The target is large ribosomal subunit protein uL5 from Anaeromyxobacter sp.

Target sequence: MAARLKERYDKQLRAELMKELGFANPMQAPRLEKIVVNMGLGEAINNGKIIDASVEQLAAITGQKPVVTRARKSIANFKLRQGQSIGAMVTLRGDRMYEFFDRLVSIALPRVRDFKGVSPKAFDGKGNYTLGVREQIIFPEINYDKVEKIKGLNITVVTTARNDEEGRALLRHLGMPFRQ

Starting nanobody, numbered sequentially along the chain: QVQLVESGGGMVQPGGSLRLSCAASGFTFSVAEMSWVRRAPGKGPEWVSTIAGDAYYTSYAESVEGRFTISRDNAKNTLYLQMNSLKPEDTALYYCAKTEITRDDRLEYYWGQGTQVTVSS

Here is the predicted structure of the unmutated complex.
Amino acid sequence: MAARLKERYDKQLRAELMKELGFANPMQAPRLEKIVVNMGLGEAINNGKIIDASVEQLAAITGQKPVVTRARKSIANFKLRQGQSIGAMVTLRGDRMYEFFDRLVSIALPRVRDFKGVSPKAFDGKGNYTLGVREQIIFPEINYDKVEKIKGLNITVVTTARNDEEGRALLRHLGMPFRQ
Amino acid sequence: QVQLVESGGGMVQPGGSLRLSCAASGFTFSVAEMSWVRRAPGKGPEWVSTIAGDAYYTSYAESVEGRFTISRDNAKNTLYLQMNSLKPEDTALYYCAKTEITRDDRLEYYWGQGTQVTVSS
């Protein structure tokens, strides 16, 4: 079953992006590649049990089982062990990616208190966008009664855009509510 | 590549204040989630605070909440930790940490060299 936003991209938005950005070949049009969702789990350094709760919440939000992330690089004077659990993340591709993006922009973001839009400047120079969500409870999949602590999410939208201008155009057409 | 340089540590009496800085380079600072982590003598690392790239949200360990304030200046690529009402148990080596999602879909933390904070009478 195809996500409604993916169908809209294929049937309409790609062509609009080609016209706006001056592309002749549909393969040149920017598209979503993947979305990475992680919970800021600095606390996991001291308490591995908090990872279990975060995995459950990420699974509920994304519909996909998270991967526990681990420390990979040690800095010379810091003795954090390589492999120590430091967080949890989910990488979304294909239909689940489009379904998540759609829920994010259509349902979750509008539930943010005093929402004024997201920053149009949070691009990495290569068309990828990062959004911080202060409270996981803006997602309707989260059972508020079971939340012991409100936690933030970091959402990274990876695109095939060549630069931030193309990435911003892509996300705007997909419904990202950029701040004026 | 990624470089994180902490500064501002020193010796201070209980109840005093100190402001730590972390100069960042080698990455797009304004989109990076940043954290402070500390390591007391004889103990493992302890998470202190985290701030989102656009400073949209902050979070703190219970042991420092109300006393410490994390902030950032994206124009200067600098992360800060304002520490007030310092206690002897705050004595530690304080590290600046950066989160990165790699091309192979892994979340990595990068750490600076640390700056020493000593709280004693």

All structures and outcomes described here are computational predictions, not laboratory measurements.

## Candidate 1: Y57I, D105N, Y109I

The starting nanobody is the first reference, and the model cannot place it reliably enough to assign contacts. Combining Y57I in its CDR2 loop with D105N and Y109I in CDR3 leaves predicted binding about the same. The placement stays uncertain, and the edits are not kept.

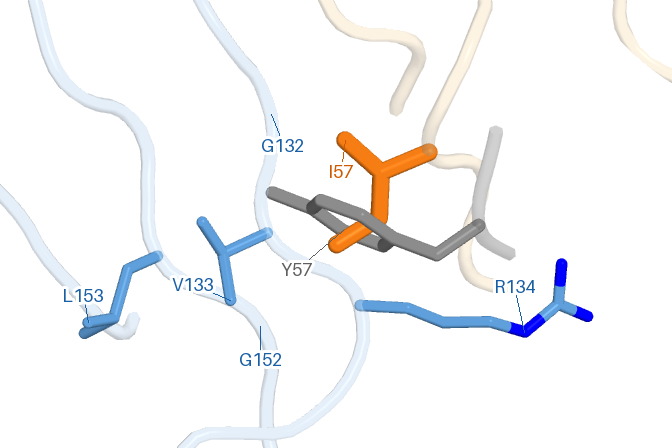
Y57I near target G132, R134 and L153, with the old side chain gray, the new one orange and target residues blue. Only one of the repeated predictions is pictured each time, with dashes for its possible hydrogen bonds; the text counts only contacts that most of the models share.

## Candidate 2: D105A, E108Y, Y109E

D105A, E108Y and Y109E rearrange the acidic and aromatic groups of CDR3, at positions with no established partners. The candidate ranks worse than the reference and is dropped. No dependable structure is available to explain why.

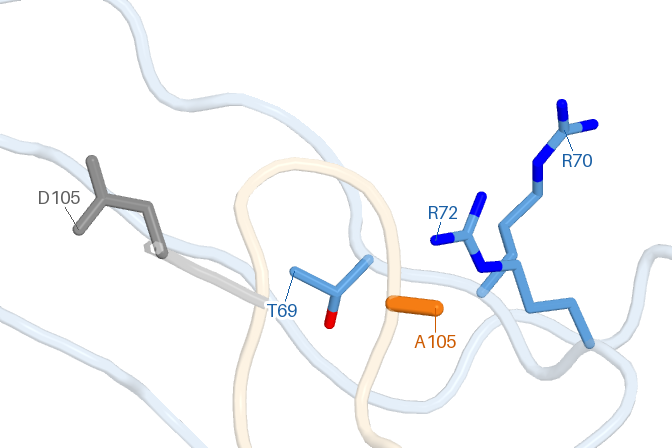
D105A near target T69, R70 and R72, with the old binder laid onto the new pose.

## Candidate 3: Y57W

Y57W enlarges a CDR2 aromatic ring whose contacts are unknown. The edit is predicted to be harmless but of no benefit, and the reference stands. Tryptophan here is not enough by itself to define a binding mode.

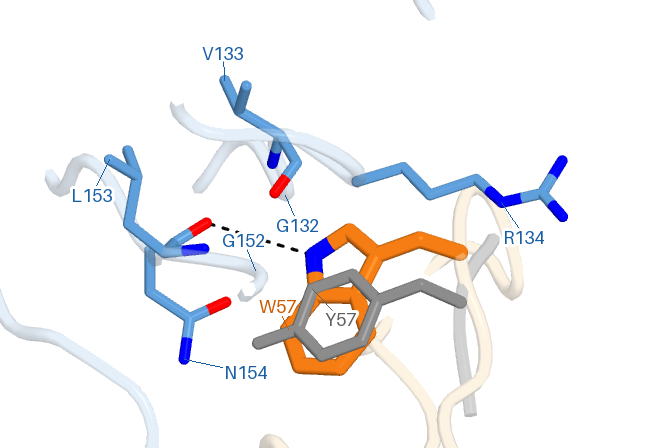
Y57W beside target G132 to R134 and G152 to N154.

## Candidate 4: V31S, I101T, L107R

V31S in CDR1 and I101T and L107R in CDR3 replace hydrophobic residues, none with assigned contacts, by polar or charged ones. Together they are predicted to diminish binding and are discarded. Loss of nonpolar surface may be responsible, but neither complex is modelled well enough to tell.

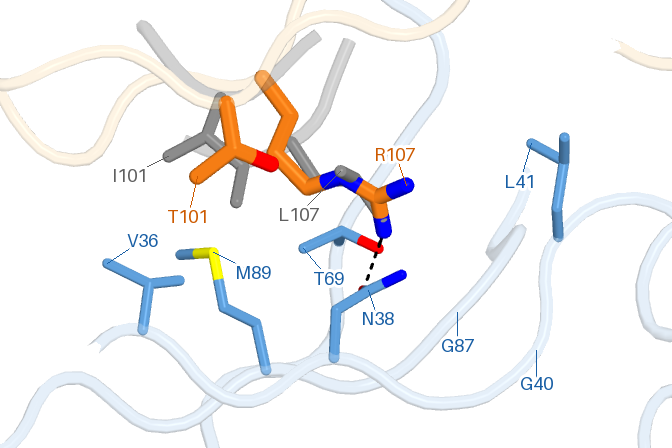
L107R and I101T near target V36, N38, T69 and M89.

## Candidate 5: Y57F, R103D, Y109I

On the same unplaced reference, Y57F removes a hydroxyl, R103D reverses a CDR3 charge, and Y109I exchanges a ring for a branched chain. Expected affinity is essentially unchanged. The orientation remains unresolved, and none of the edits is retained.

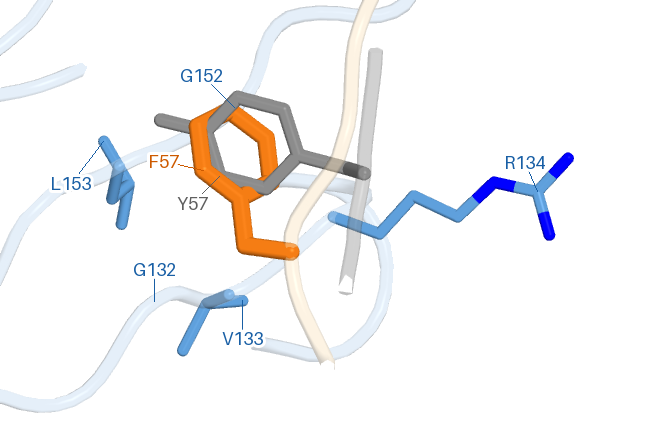
Y57F beside target G132, V133, R134 and L153.

## Candidate 6: S30R, Y56W, Y57W

S30R adds a long cationic side chain to CDR1, while Y56W and Y57W enlarge adjacent CDR2 rings. The old residues have no known partners. This candidate ranks better and becomes the reference.

The model now settles on an interface. Binder R30 hydrogen-bonds to the backbone of target K121 and F123 and forms a salt bridge with target D164. Binder W56 lies against target L131, G132 and V133, with a backbone hydrogen bond to R134, while binder W57 covers target G132, V133, R134 and G152. Glycines leave the face of a strand exposed, which plausibly suits broad, flat rings. Y57W alone makes no difference, so the gain appears to need at least one of the other edits.

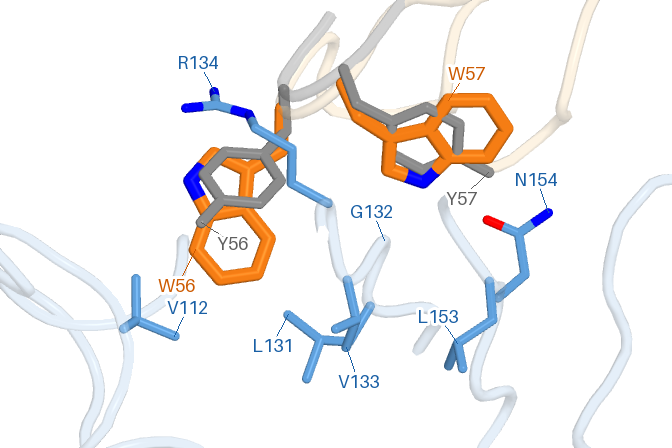
Y56W and Y57W with target L131 to R134, L153 and N154.

## Candidate 7: D105Q

D105Q neutralizes a CDR3 aspartate that forms salt bridges with target K34 and R93. The edit is expected to reduce affinity and is rejected. The nanobody loses its well-defined placement, probably because glutamine cannot offer these basic residues a complementary charge.

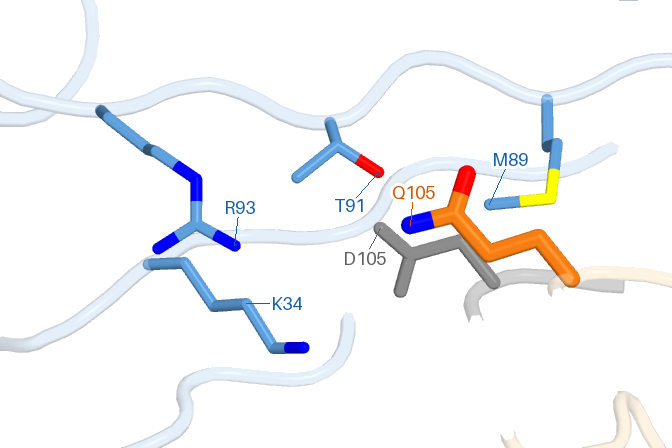
D105Q with target K34, M89, T91 and R93.

## Candidate 8: I101N

I101N alters the CDR3 residue resting on V36 in a target strand. By the model, this candidate is less likely to bind, so isoleucine stays. No reliable contacts emerge for asparagine, but its polar amide is presumably a poor partner for valine.

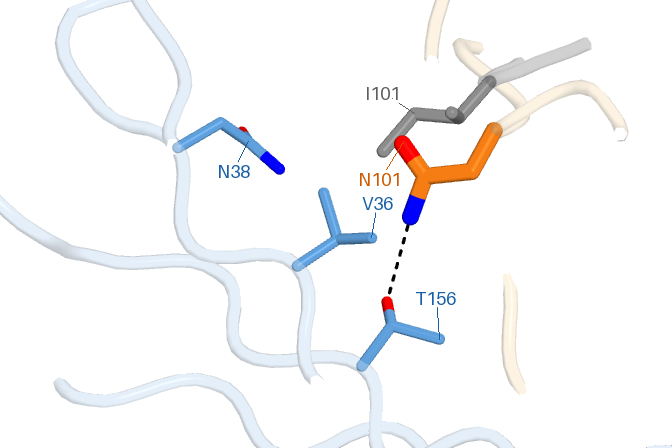
I101N with target V36, N38 and T156.

## Candidate 9: W56T, W57K, T102E

W56T and W57K remove the rings covering the target surface around G132, and T102E adds charge to a CDR3 position that only grazes target R72. The combination is predicted to be very harmful and is not kept. The complex becomes uncertain. Lost aromatic packing is a likely cause, although the three edits cannot be separated.

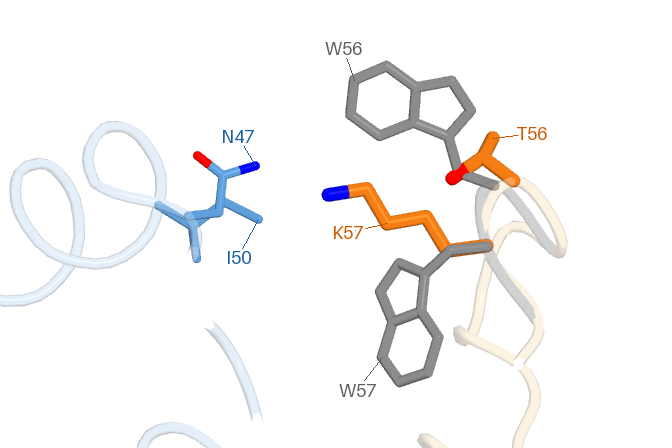
W56T and W57K near target N47 and I50, with the old binder superimposed on the new pose.

## Candidate 10: D54L

D54L replaces a CDR2 aspartate that makes only marginal contact with target G132. It is predicted to boost binding greatly, and the candidate becomes the reference.

Binder L54 packs against A122 in a target loop, and binder D105 gains contact with target T91. The improvement comes even though binder R30 loses its salt bridge to target D164 and binder V31 leaves target F123. Leucine probably supplies nonpolar contact where an unpaired carboxylate is costly to shield from water.

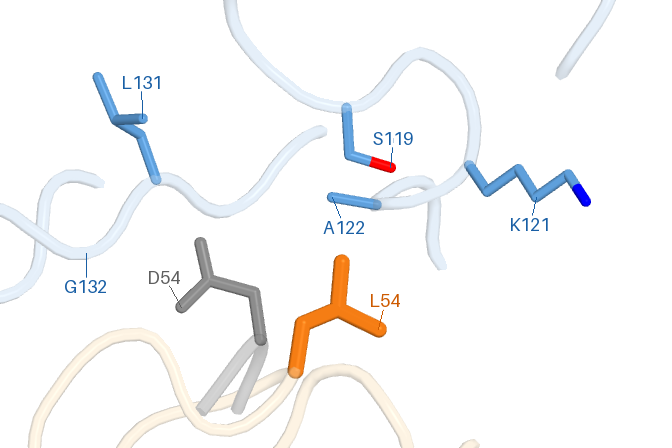
D54L with target S119, K121, A122 and G132.

## Candidate 11: V31N, W56H, R106E

V31N changes a residue lying against target A122 and D124. W56H shrinks the ring over target G132, at a position whose backbone bonds to target R134. R106E reverses the charge of an arginine that bonds to the backbone of target R70 and touches the like-charged R72.

The candidate ranks far worse and is set aside. It has no trustworthy pose. Glutamate might be expected to suit target R72, but any such benefit seems outweighed by lost packing or hydrogen bonding.

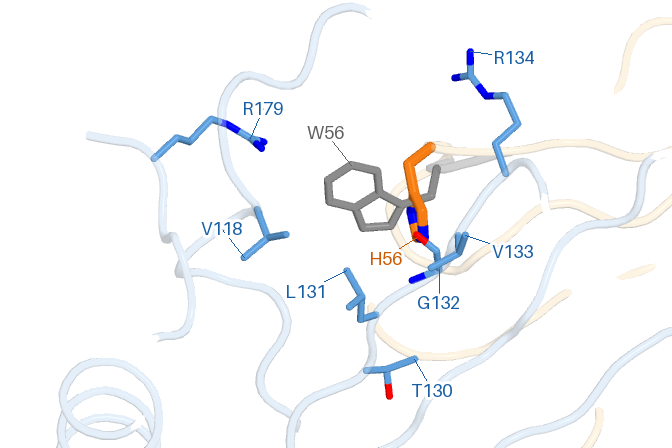
W56H with target V118, T130 to R134 and R179.

## Candidate 12: W57S

W57S removes an indole that contacts target G132, R134, G152 and L153 and hydrogen-bonds to the L153 backbone. Predicted binding falls sharply, and the reference keeps tryptophan. The model can no longer position the nanobody with confidence, suggesting that serine is too small to span these neighboring strands.

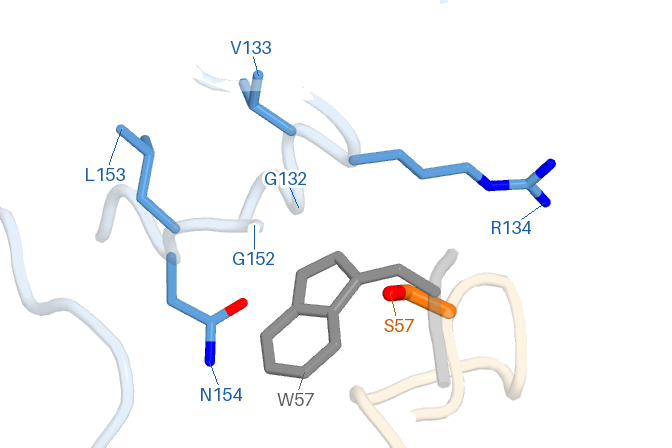
W57S beside target G132 to R134 and G152 to N154.

## Candidate 13: W56H

W56H now appears alone, replacing the tryptophan that rests on target G132 and bonds through its backbone to target R134. The edit is predicted to be harmful and is not adopted.

Histidine touches target L131 and G132 and bonds to the G132 backbone, but the link to R134 is gone. Binder R30 and V31 regain target D164 and F123, respectively; binder W57 reaches target G40, and binder R106 stops packing against target R72. The smaller, more polar ring may fit the strand less well. The milder loss than in candidate 11 suggests that V31N, R106E or both add to the damage there.

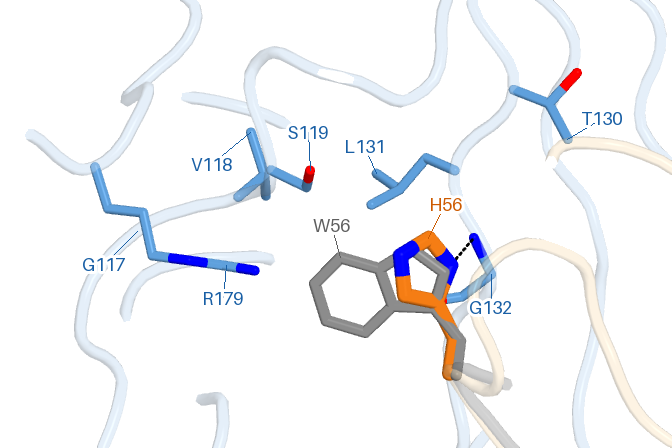
W56H with target S119, T130, L131 and G132.

## Candidate 14: E108D

E108D shortens a CDR3 side chain that forms a salt bridge with target R72. It is expected to enhance affinity slightly and is carried into the reference.

Binder D108 has no stable target partner, while Y95 in the binder framework gains packing and a hydrogen bond with target N77, the latter to its backbone. A small shift in seating is possible, but the local contacts do not explain the gain.

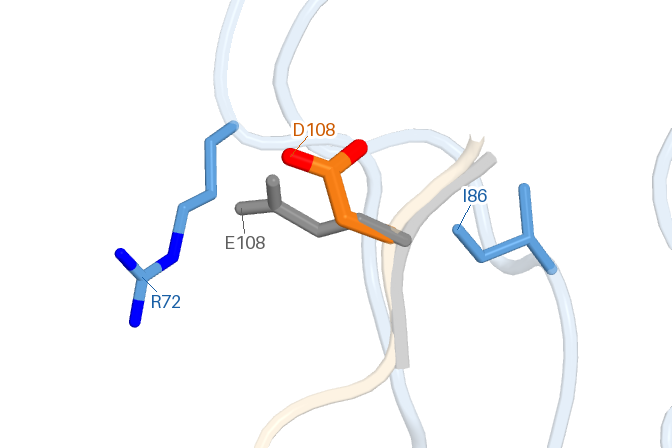
E108D with target R72 and I86.

## Candidate 15: R30K, W56Y, W57Y

R30K replaces the arginine bonded to the backbone of target K121 and F123. W56Y changes the ring on target G132, and W57Y the ring on target R134, G152 and L153. The candidate ranks about level with the reference, which is retained.

Binder K30 keeps only the bond to target K121. Binder Y56 contacts target S119, A122, L131 and G132, bonding to Y129 and the S119 backbone, and binder Y57 covers target G132 to R134 and G152. Elsewhere, contacts are gained with target F123, K121 and N77, and some are lost with N154 and N46. These changes plausibly balance, so tyrosines can serve in this setting.

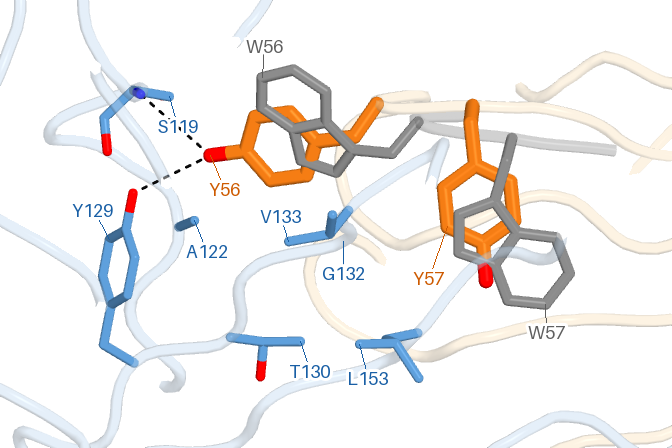
W56Y and W57Y with target S119, A122, Y129, G132 and L153.

## What the predictions favor

The best design is candidate 14, carrying S30R, D54L, Y56W, Y57W and E108D. It ranks far better than the start, and its interface is predicted with moderate confidence.

Final sequence: QVQLVESGGGMVQPGGSLRLSCAASGFTFRVAEMSWVRRAPGKGPEWVSTIAGLAWWTSYAESVEGRFTISRDNAKNTLYLQMNSLKPEDTALYYCAKTEITRDDRLDYYWGQGTQVTVSS

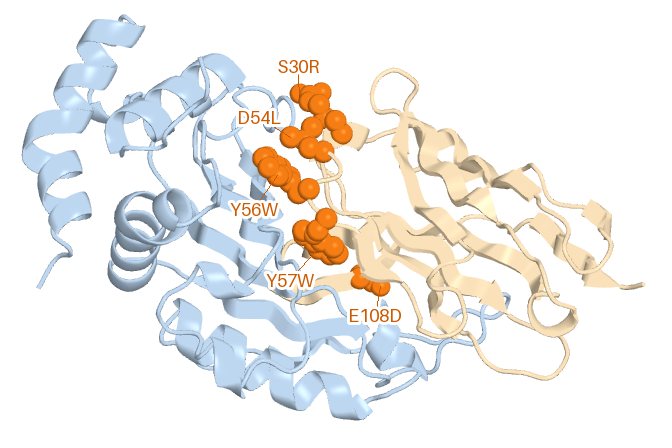
The final complex, with the target pale blue, the binder pale orange and side chains that differ from the start as orange spheres.

The predictions favor a hydrophobic, aromatic CDR2: leucine at binder position 54 against target A122, and large rings at binder 56 and 57 over the target strands around G132 and G152. A long basic residue at binder 30 reaches the target backbone at K121. Arginine with two tryptophans and lysine with two tyrosines fare similarly.

In CDR3, the model prefers an acid at 105 facing target K34 and R93, and a nonpolar residue at 101 against target V36. The salt bridge from binder 108 is dispensable. Other modelled contacts, not tested individually, include binder D104 with target R72, binder L107 with target M89, and framework residues V37, Y95 and W111 around target F78.

The changes to avoid, by these predictions, are a return to aspartate at binder 54, histidine at 56, a small polar residue at 57, a polar amide at 101 and loss of the charge at 105.